The target is a DUF4142 domain-containing protein from Burkholderiaceae.

Target sequence: MKRVTAIAAMCCGLAAIPHIAGAQTEAASTTTANPLPQADKDFVQAASMSSSTEIDAAKLATKNSSDKDVKSFAHHMMLDHTKLTMQLKMAAPHGVAVPKDNSDTTVLDSLKGLHGKAFDQAYIQKVGVKGHEDALSAFKKEISDGQNADLKKAAQKALPTIEEHYKMAQDLAAKKVTQ

Starting antibody Fv, numbered sequentially along each chain: VH: QVQLPESGPRLVKPSETLSLTCSVSGESVTSDKSIWTWIRQHPGKGLEWIGNIYLGEPIGYSPSLKTRLTISIDTSKNQFYLRLNSATAADTAVYYCARIRVVEAGKYPKPGGMDVWGQGTTVTVSS VL: DIVMTQSPLSLPVTPGEPASISCRSSQSQYDDDGDLDVDWYLQKPGQSPQLLIYLNSYRASGVPDRFSGSGSGTYFTLKISRVEAEDVGVYYCMQNDLINSTFGQGTKVEIK

All structures here are computed, and each effect on binding is a call made from a prediction model's assessment of the interface, not a measurement.

Q: With the starting design as the template, what do heavy-chain I35->L, heavy-chain L55->E and light-chain S28->K do together? I35 grazes target L79, L55 rests against target T82, K83 and M86, and S28 has no regular contact.

A: The calculation strongly disfavors this variant. The antibody binds in a different modelled orientation, with L35 against target M86 and E55 only brushing target K89 and K100. Putting a charge in place of a well-packed leucine is a plausible cause, though the changes are not separated here.

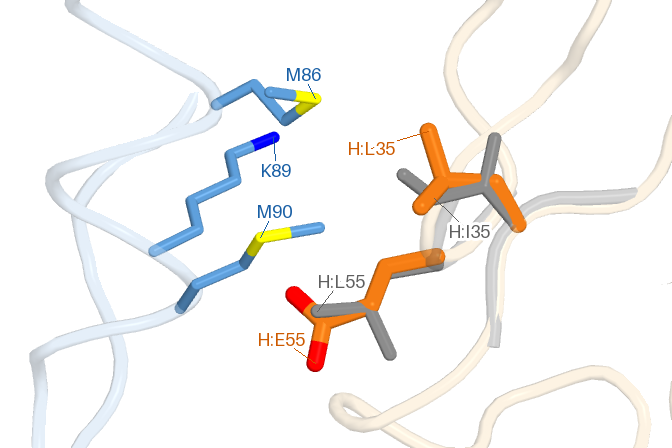
Heavy-chain L55->E and I35->L with target M86, K89 and M90, showing old side chains in gray, new ones in orange and target residues in blue. These views use one predicted model apiece and draw its polar contacts as dashes; the description keeps to bonds found in a majority of the models.

Q: What about heavy-chain D32->I and P109->L with light-chain L98->Y? D32 forms a salt bridge with target K83, P109 leans on target H76, and L98 skims target H75.

A: Predicted affinity falls steeply, and the model cannot place the antibody reliably. Isoleucine cannot keep the salt bridge, which may matter, but any of the three changes could be responsible.

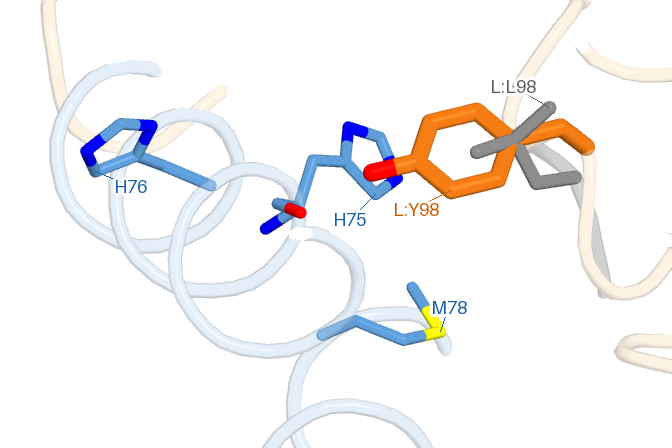
Light-chain L98->Y with target H75, H76 and M78.

Q: Light-chain I99, in CDR-L3, nestles against target K59, T62 and M78. How does I99->M fare?

A: It is predicted to be harmless but no improvement, so the template stays. Methionine keeps target K59 and M78 while losing T62, and light-chain L98 now meets target L79. The site seems to accept either hydrophobic side chain.

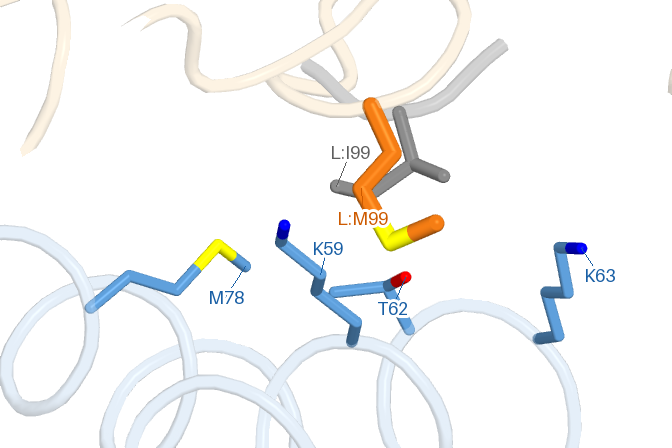
Light-chain I99->M with target K59, T62, K63 and M78.

Q: What happens with heavy-chain L55->T alone? This CDR-H2 leucine lies across target T82, K83 and M86.

A: The predicted effect is negative. Threonine holds on to target K83 only, although heavy-chain E57 moves against target M86. A shorter, more polar side chain probably covers this stretch of helix less well.

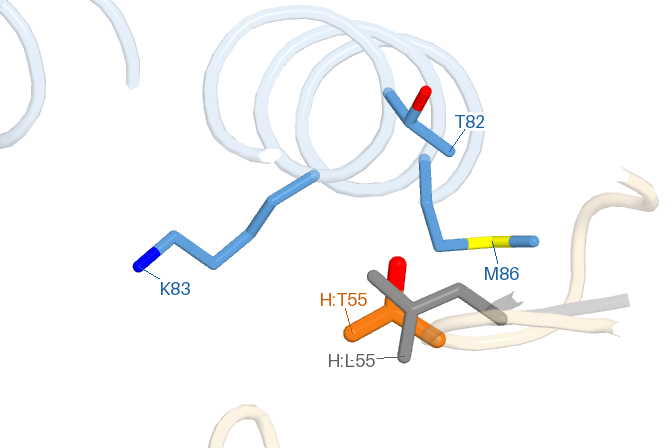
Heavy-chain L55->T with target T82, K83 and M86.

Q: Light-chain S28, in CDR-L1, makes no lasting contact with the target. What does S28->Y do?

A: The variant is inferior by the score. Tyrosine finds no partner either. Elsewhere, light-chain Y30 gains target G116, and heavy-chain K110 comes near the similarly charged target K68. These indirect shifts do not clearly explain the loss.

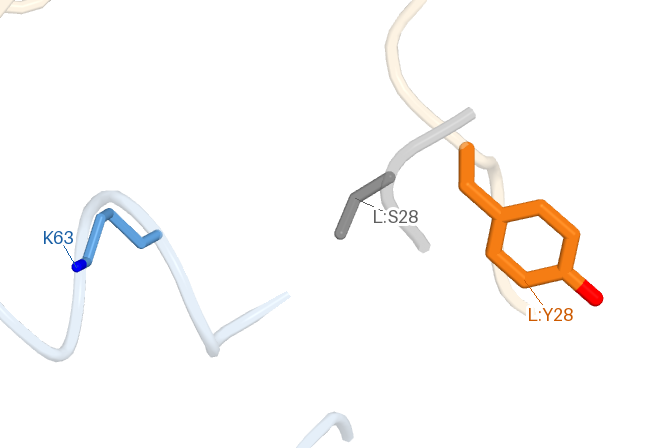
Light-chain S28->Y with target K63.

Q: How do heavy-chain I59->V, Y108->I and P109->V combine? I59 lightly touches target K59 and M78, Y108 sits against target S72, H76 and M168, and P109 against target H76.

A: They are predicted to be very harmful, leaving no dependable model of the complex. Losing the broad aromatic ring at 108 is a reasonable suspect, as is placing two beta-branched residues side by side in CDR-H3, but neither is isolated.

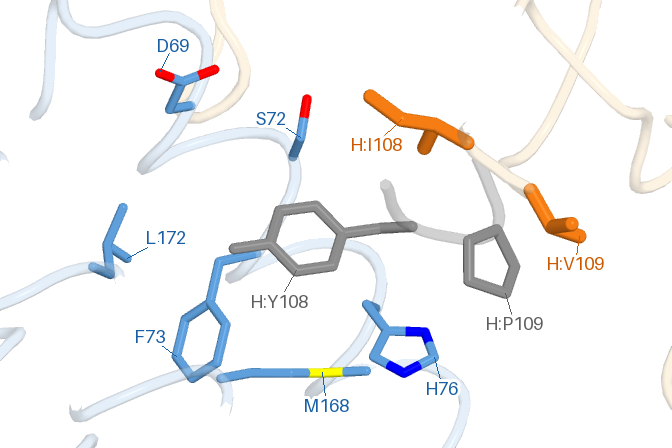
Heavy-chain Y108->I and P109->V with target D69, S72, F73, H76, M168 and L172.

Q: In the light chain, D31 contacts target S66, and D97 has a backbone-mediated hydrogen bond with target H75. What follows from D31->W plus D97->V?

A: Predicted affinity drops sharply. The antibody shifts, W31 lands on target H75, and V97 loses touch. Heavy-chain P109 and light-chain Y30 and D35 lose their contacts, while light-chain D32 approaches target D69, another acid. Swapping both aspartates for hydrophobic residues may suit this polar surface poorly.

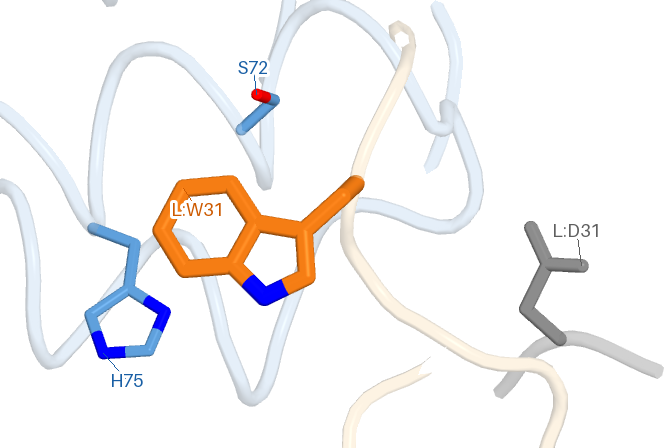
Light-chain D31->W with target S72 and H75.

Q: What does heavy-chain I35->L do on its own? The CDR-H1 isoleucine just reaches target L79.

A: Predicted affinity rises, and this variant becomes the template. Leucine makes the same light contact, so the contacts do not account for the gain; its different branching may simply fit better. The first variant's loss therefore probably came from the changes accompanying this one.

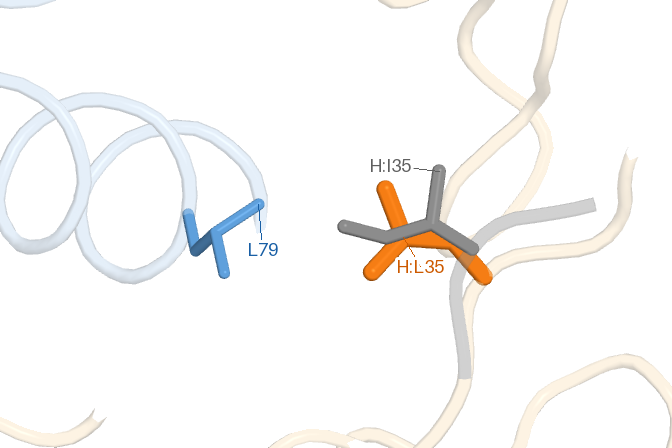
Heavy-chain I35->L with target L79.

Q: Heavy-chain I59 brushes target K59, M78 and T82, while light-chain Y30 rests on target H115. How does heavy-chain I59->K do alongside light-chain Y30->T?

A: The pair is heavily disfavored by the calculation, and the antibody's position becomes uncertain. The new lysine would sit near target K59 and the hydrophobic M78, and threonine lacks a ring to lay against the histidine. Either could contribute.

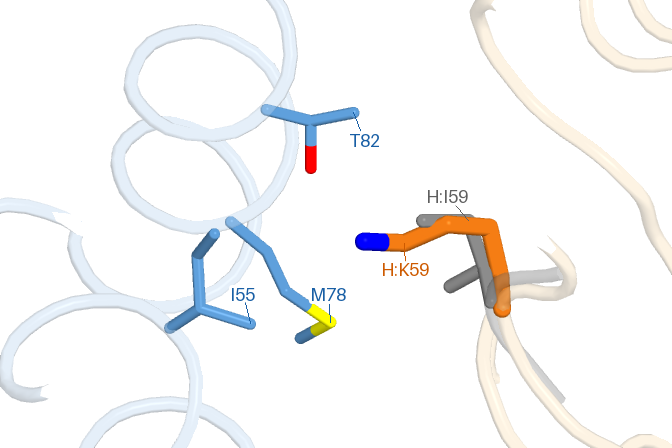
Heavy-chain I59->K with target I55, M78 and T82.

Q: What is the effect of heavy-chain Y54->G? This CDR-H2 tyrosine covers target L79 and T82.

A: The predicted effect is strongly negative, with no trustworthy placement of the antibody. Because this is a single change, it points directly to Y54. Glycine removes the whole packing surface and may also loosen the loop.

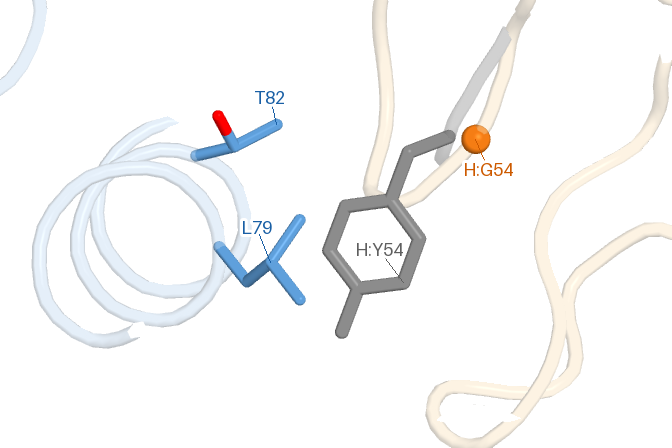
Heavy-chain Y54->G with target L79 and T82.

Q: In the current template, heavy-chain L55 lies against target K83 and M86. What about L55->K?

A: This variant is far inferior by the score, and the model settles on no convincing complex. Lysine would bring a positive charge next to target K83. Considered with the threonine and glutamate variants, it suggests that the position wants a nonpolar side chain of about leucine's size.

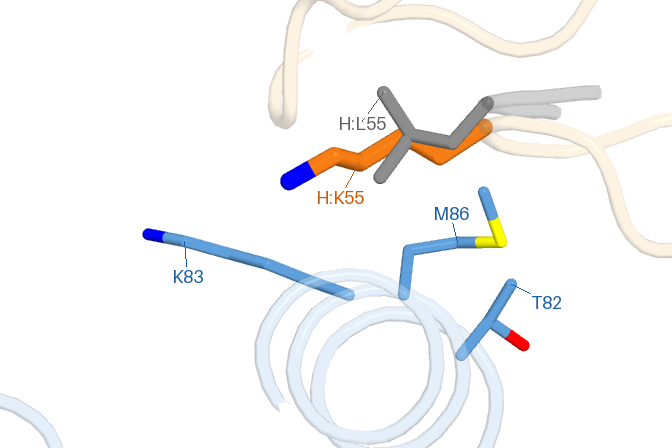
Heavy-chain L55->K with target T82, K83 and M86.

Q: How does CDR-H3 respond to heavy-chain G106->R, Y108->F and P109->K? G106 has no steady partner, Y108 contacts target S72, F73, H76 and M168, and P109 contacts target H76.

A: The combination is predicted to be helpful, and all three changes enter the template. R106 forms a salt bridge with target D69. K109 forms another with target D80 and adds backbone hydrogen bonding to target H76. F108 stays against target S72, F73 and M168. Pairing with the target's acids while keeping an aromatic ring is a likely explanation, though no single change can take the credit.

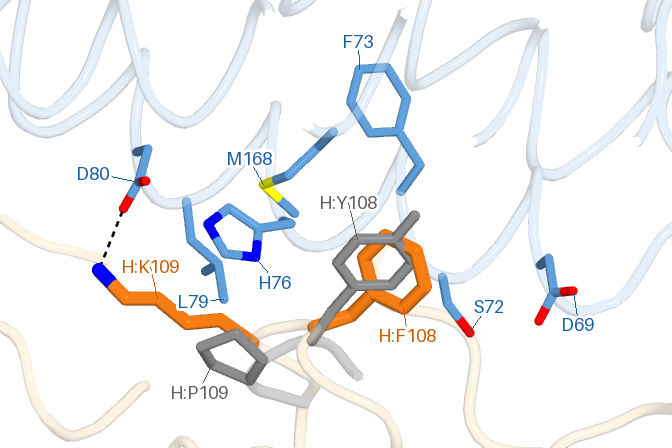
Heavy-chain Y108->F and P109->K with target D69, S72, F73, H76, L79, D80 and M168.

Q: Heavy-chain K107, in the same loop, only grazes target H76 and M168. What does K107->N do?

A: Predicted affinity falls a long way. The antibody adopts a different orientation, with N107 against target I7 near the N-terminus. The lysine's slight contacts do not explain so large an effect; it may help shape the loop.

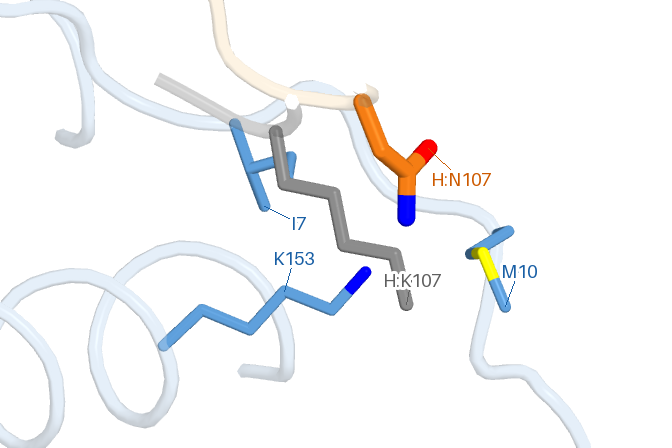
Heavy-chain K107->N with target I7, M10 and K153.

Q: What happens with heavy-chain Y54->M and L55->F together? Y54 lies on target L79 and T82, and L55 on target T82, K83 and M86.

A: The calculation disfavors them by a wide margin and gives no reliable binding mode. Both replacements are hydrophobic, so hydrophobicity alone appears insufficient. Shape probably matters too, although the damage cannot be assigned to either position.

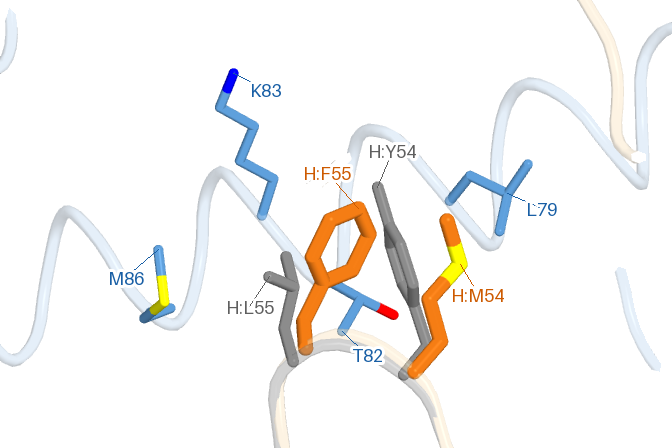
Heavy-chain L55->F and Y54->M with target L79, T82, K83 and M86.

Q: Heavy-chain D32 makes a salt bridge with target K83, and light-chain G34 shares a backbone hydrogen bond with target S66. How do heavy-chain D32->E and light-chain G34->K fare?

A: Predicted affinity is essentially unchanged, and neither change is kept. Glutamate preserves the salt bridge, while K34 has no regular contact. Either acid seems able to reach target K83, though opposing effects of the two changes could be cancelling.

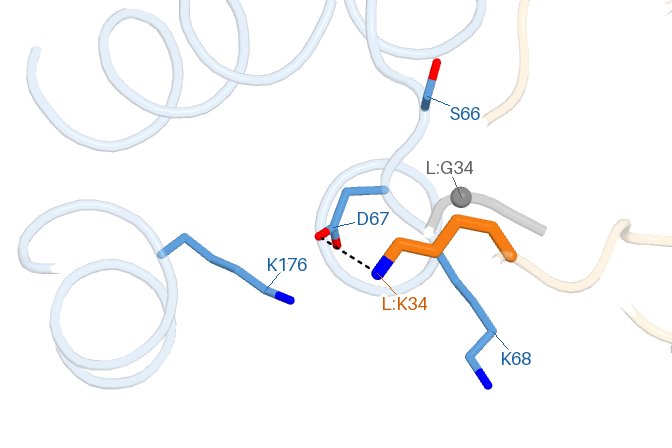
Light-chain G34->K with target S66, D67, K68 and K176.

Q: What about heavy-chain K110->L with light-chain G34->S? K110 touches and hydrogen-bonds to target S72, and G34 has its backbone bond to target S66.

A: The predicted effect is positive, and both changes join the template. L110 still rests on target S72, and S34 hydrogen-bonds to target K71. Heavy-chain E57 gains a salt bridge with target K89, and heavy-chain I59 a backbone hydrogen bond with target K59. Heavy-chain R106 trades target D69 for a hydrogen bond to S72, while light-chain L98 leaves target M78 and L79. Removing a positive charge near target K68 may help, as may the serine's new bond.

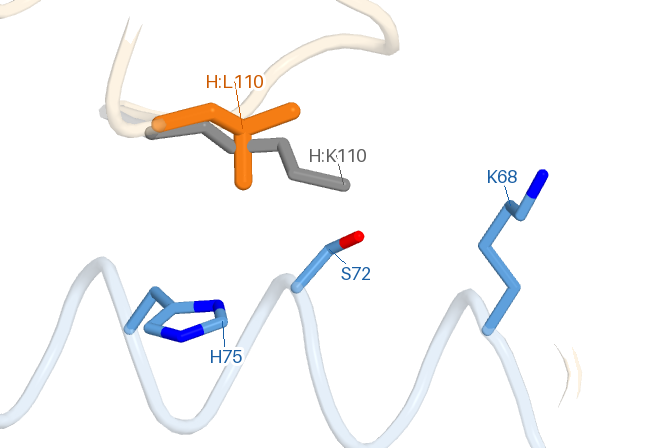
Heavy-chain K110->L with target K68, S72 and H75.

Q: Light-chain D32 touches target S66 and hydrogen-bonds to the backbone of target G116. What does D32->S do?

A: The calculation is about neutral, so the template is retained. Serine makes no lasting contact, and light-chain D35 and L36 lose backbone hydrogen bonds with target S66 and K68, respectively. These bonds at the edge of the interface apparently contribute little.

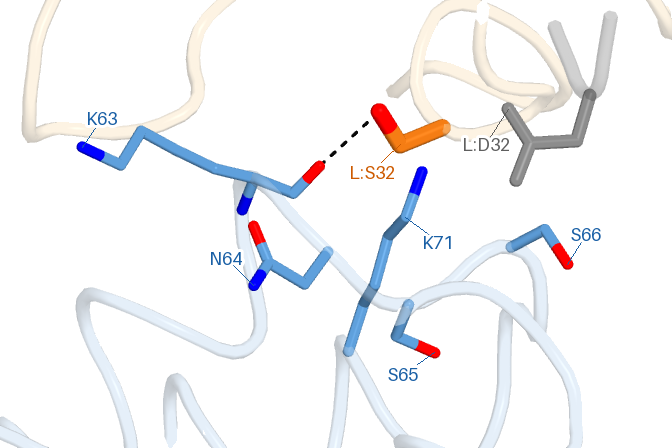
Light-chain D32->S with target K63, N64, S65, S66 and K71.

The best design overall carries heavy-chain I35->L, G106->R, Y108->F, P109->K and K110->L, plus light-chain G34->S. It is far superior to the start by the score, and its interface is predicted with confidence.

Final sequence: VH: QVQLPESGPRLVKPSETLSLTCSVSGESVTSDKSLWTWIRQHPGKGLEWIGNIYLGEPIGYSPSLKTRLTISIDTSKNQFYLRLNSATAADTAVYYCARIRVVEARKFKLPGGMDVWGQGTTVTVSS VL: DIVMTQSPLSLPVTPGEPASISCRSSQSQYDDDSDLDVDWYLQKPGQSPQLLIYLNSYRASGVPDRFSGSGSGTYFTLKISRVEAEDVGVYYCMQNDLINSTFGQGTKVEIK

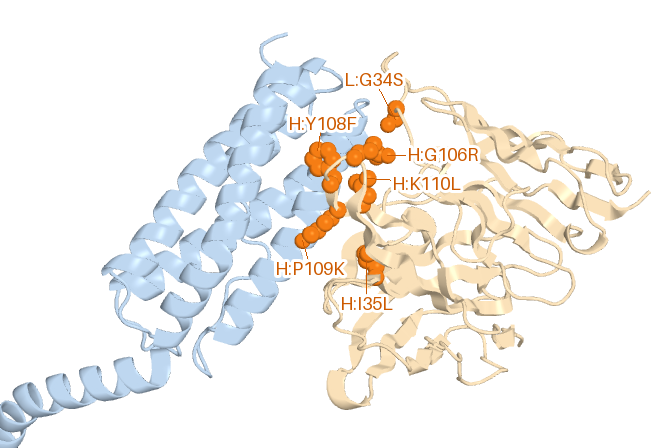
The final complex, with the target in pale blue, the antibody in pale orange and the side chains that differ from the start as orange spheres.

For this target, the predictions favor well-fitted nonpolar side chains over the helical patch of L79, T82 and M86. Heavy-chain Y54 and L55 have the clearest support, with heavy-chain L35 and V102 also meeting target L79. Light-chain 99 can be isoleucine or methionine against target M78.

Further along the helix, the favored CDR-H3 has an aromatic ring at heavy-chain 108 against target F73, H76 and M168, a lysine at 109 for target D80, and arginine at 106 and leucine at 110 by target S72. These were changed in groups, so their individual worth is uncertain. Acids face the target's lysines: heavy-chain 32 pairs with K83, heavy-chain E57 with K89, and light-chain D35 and D37 with K68. Light-chain S34 adds a hydrogen bond to target K71.

The predictions argue against stripping the ring from heavy-chain 54, putting a polar or charged residue at heavy-chain 55, or replacing light-chain D31 and D97 together with hydrophobic residues. They also favor keeping heavy-chain K107 and light-chain S28, where changes carry a predicted cost despite little or no contact with the target.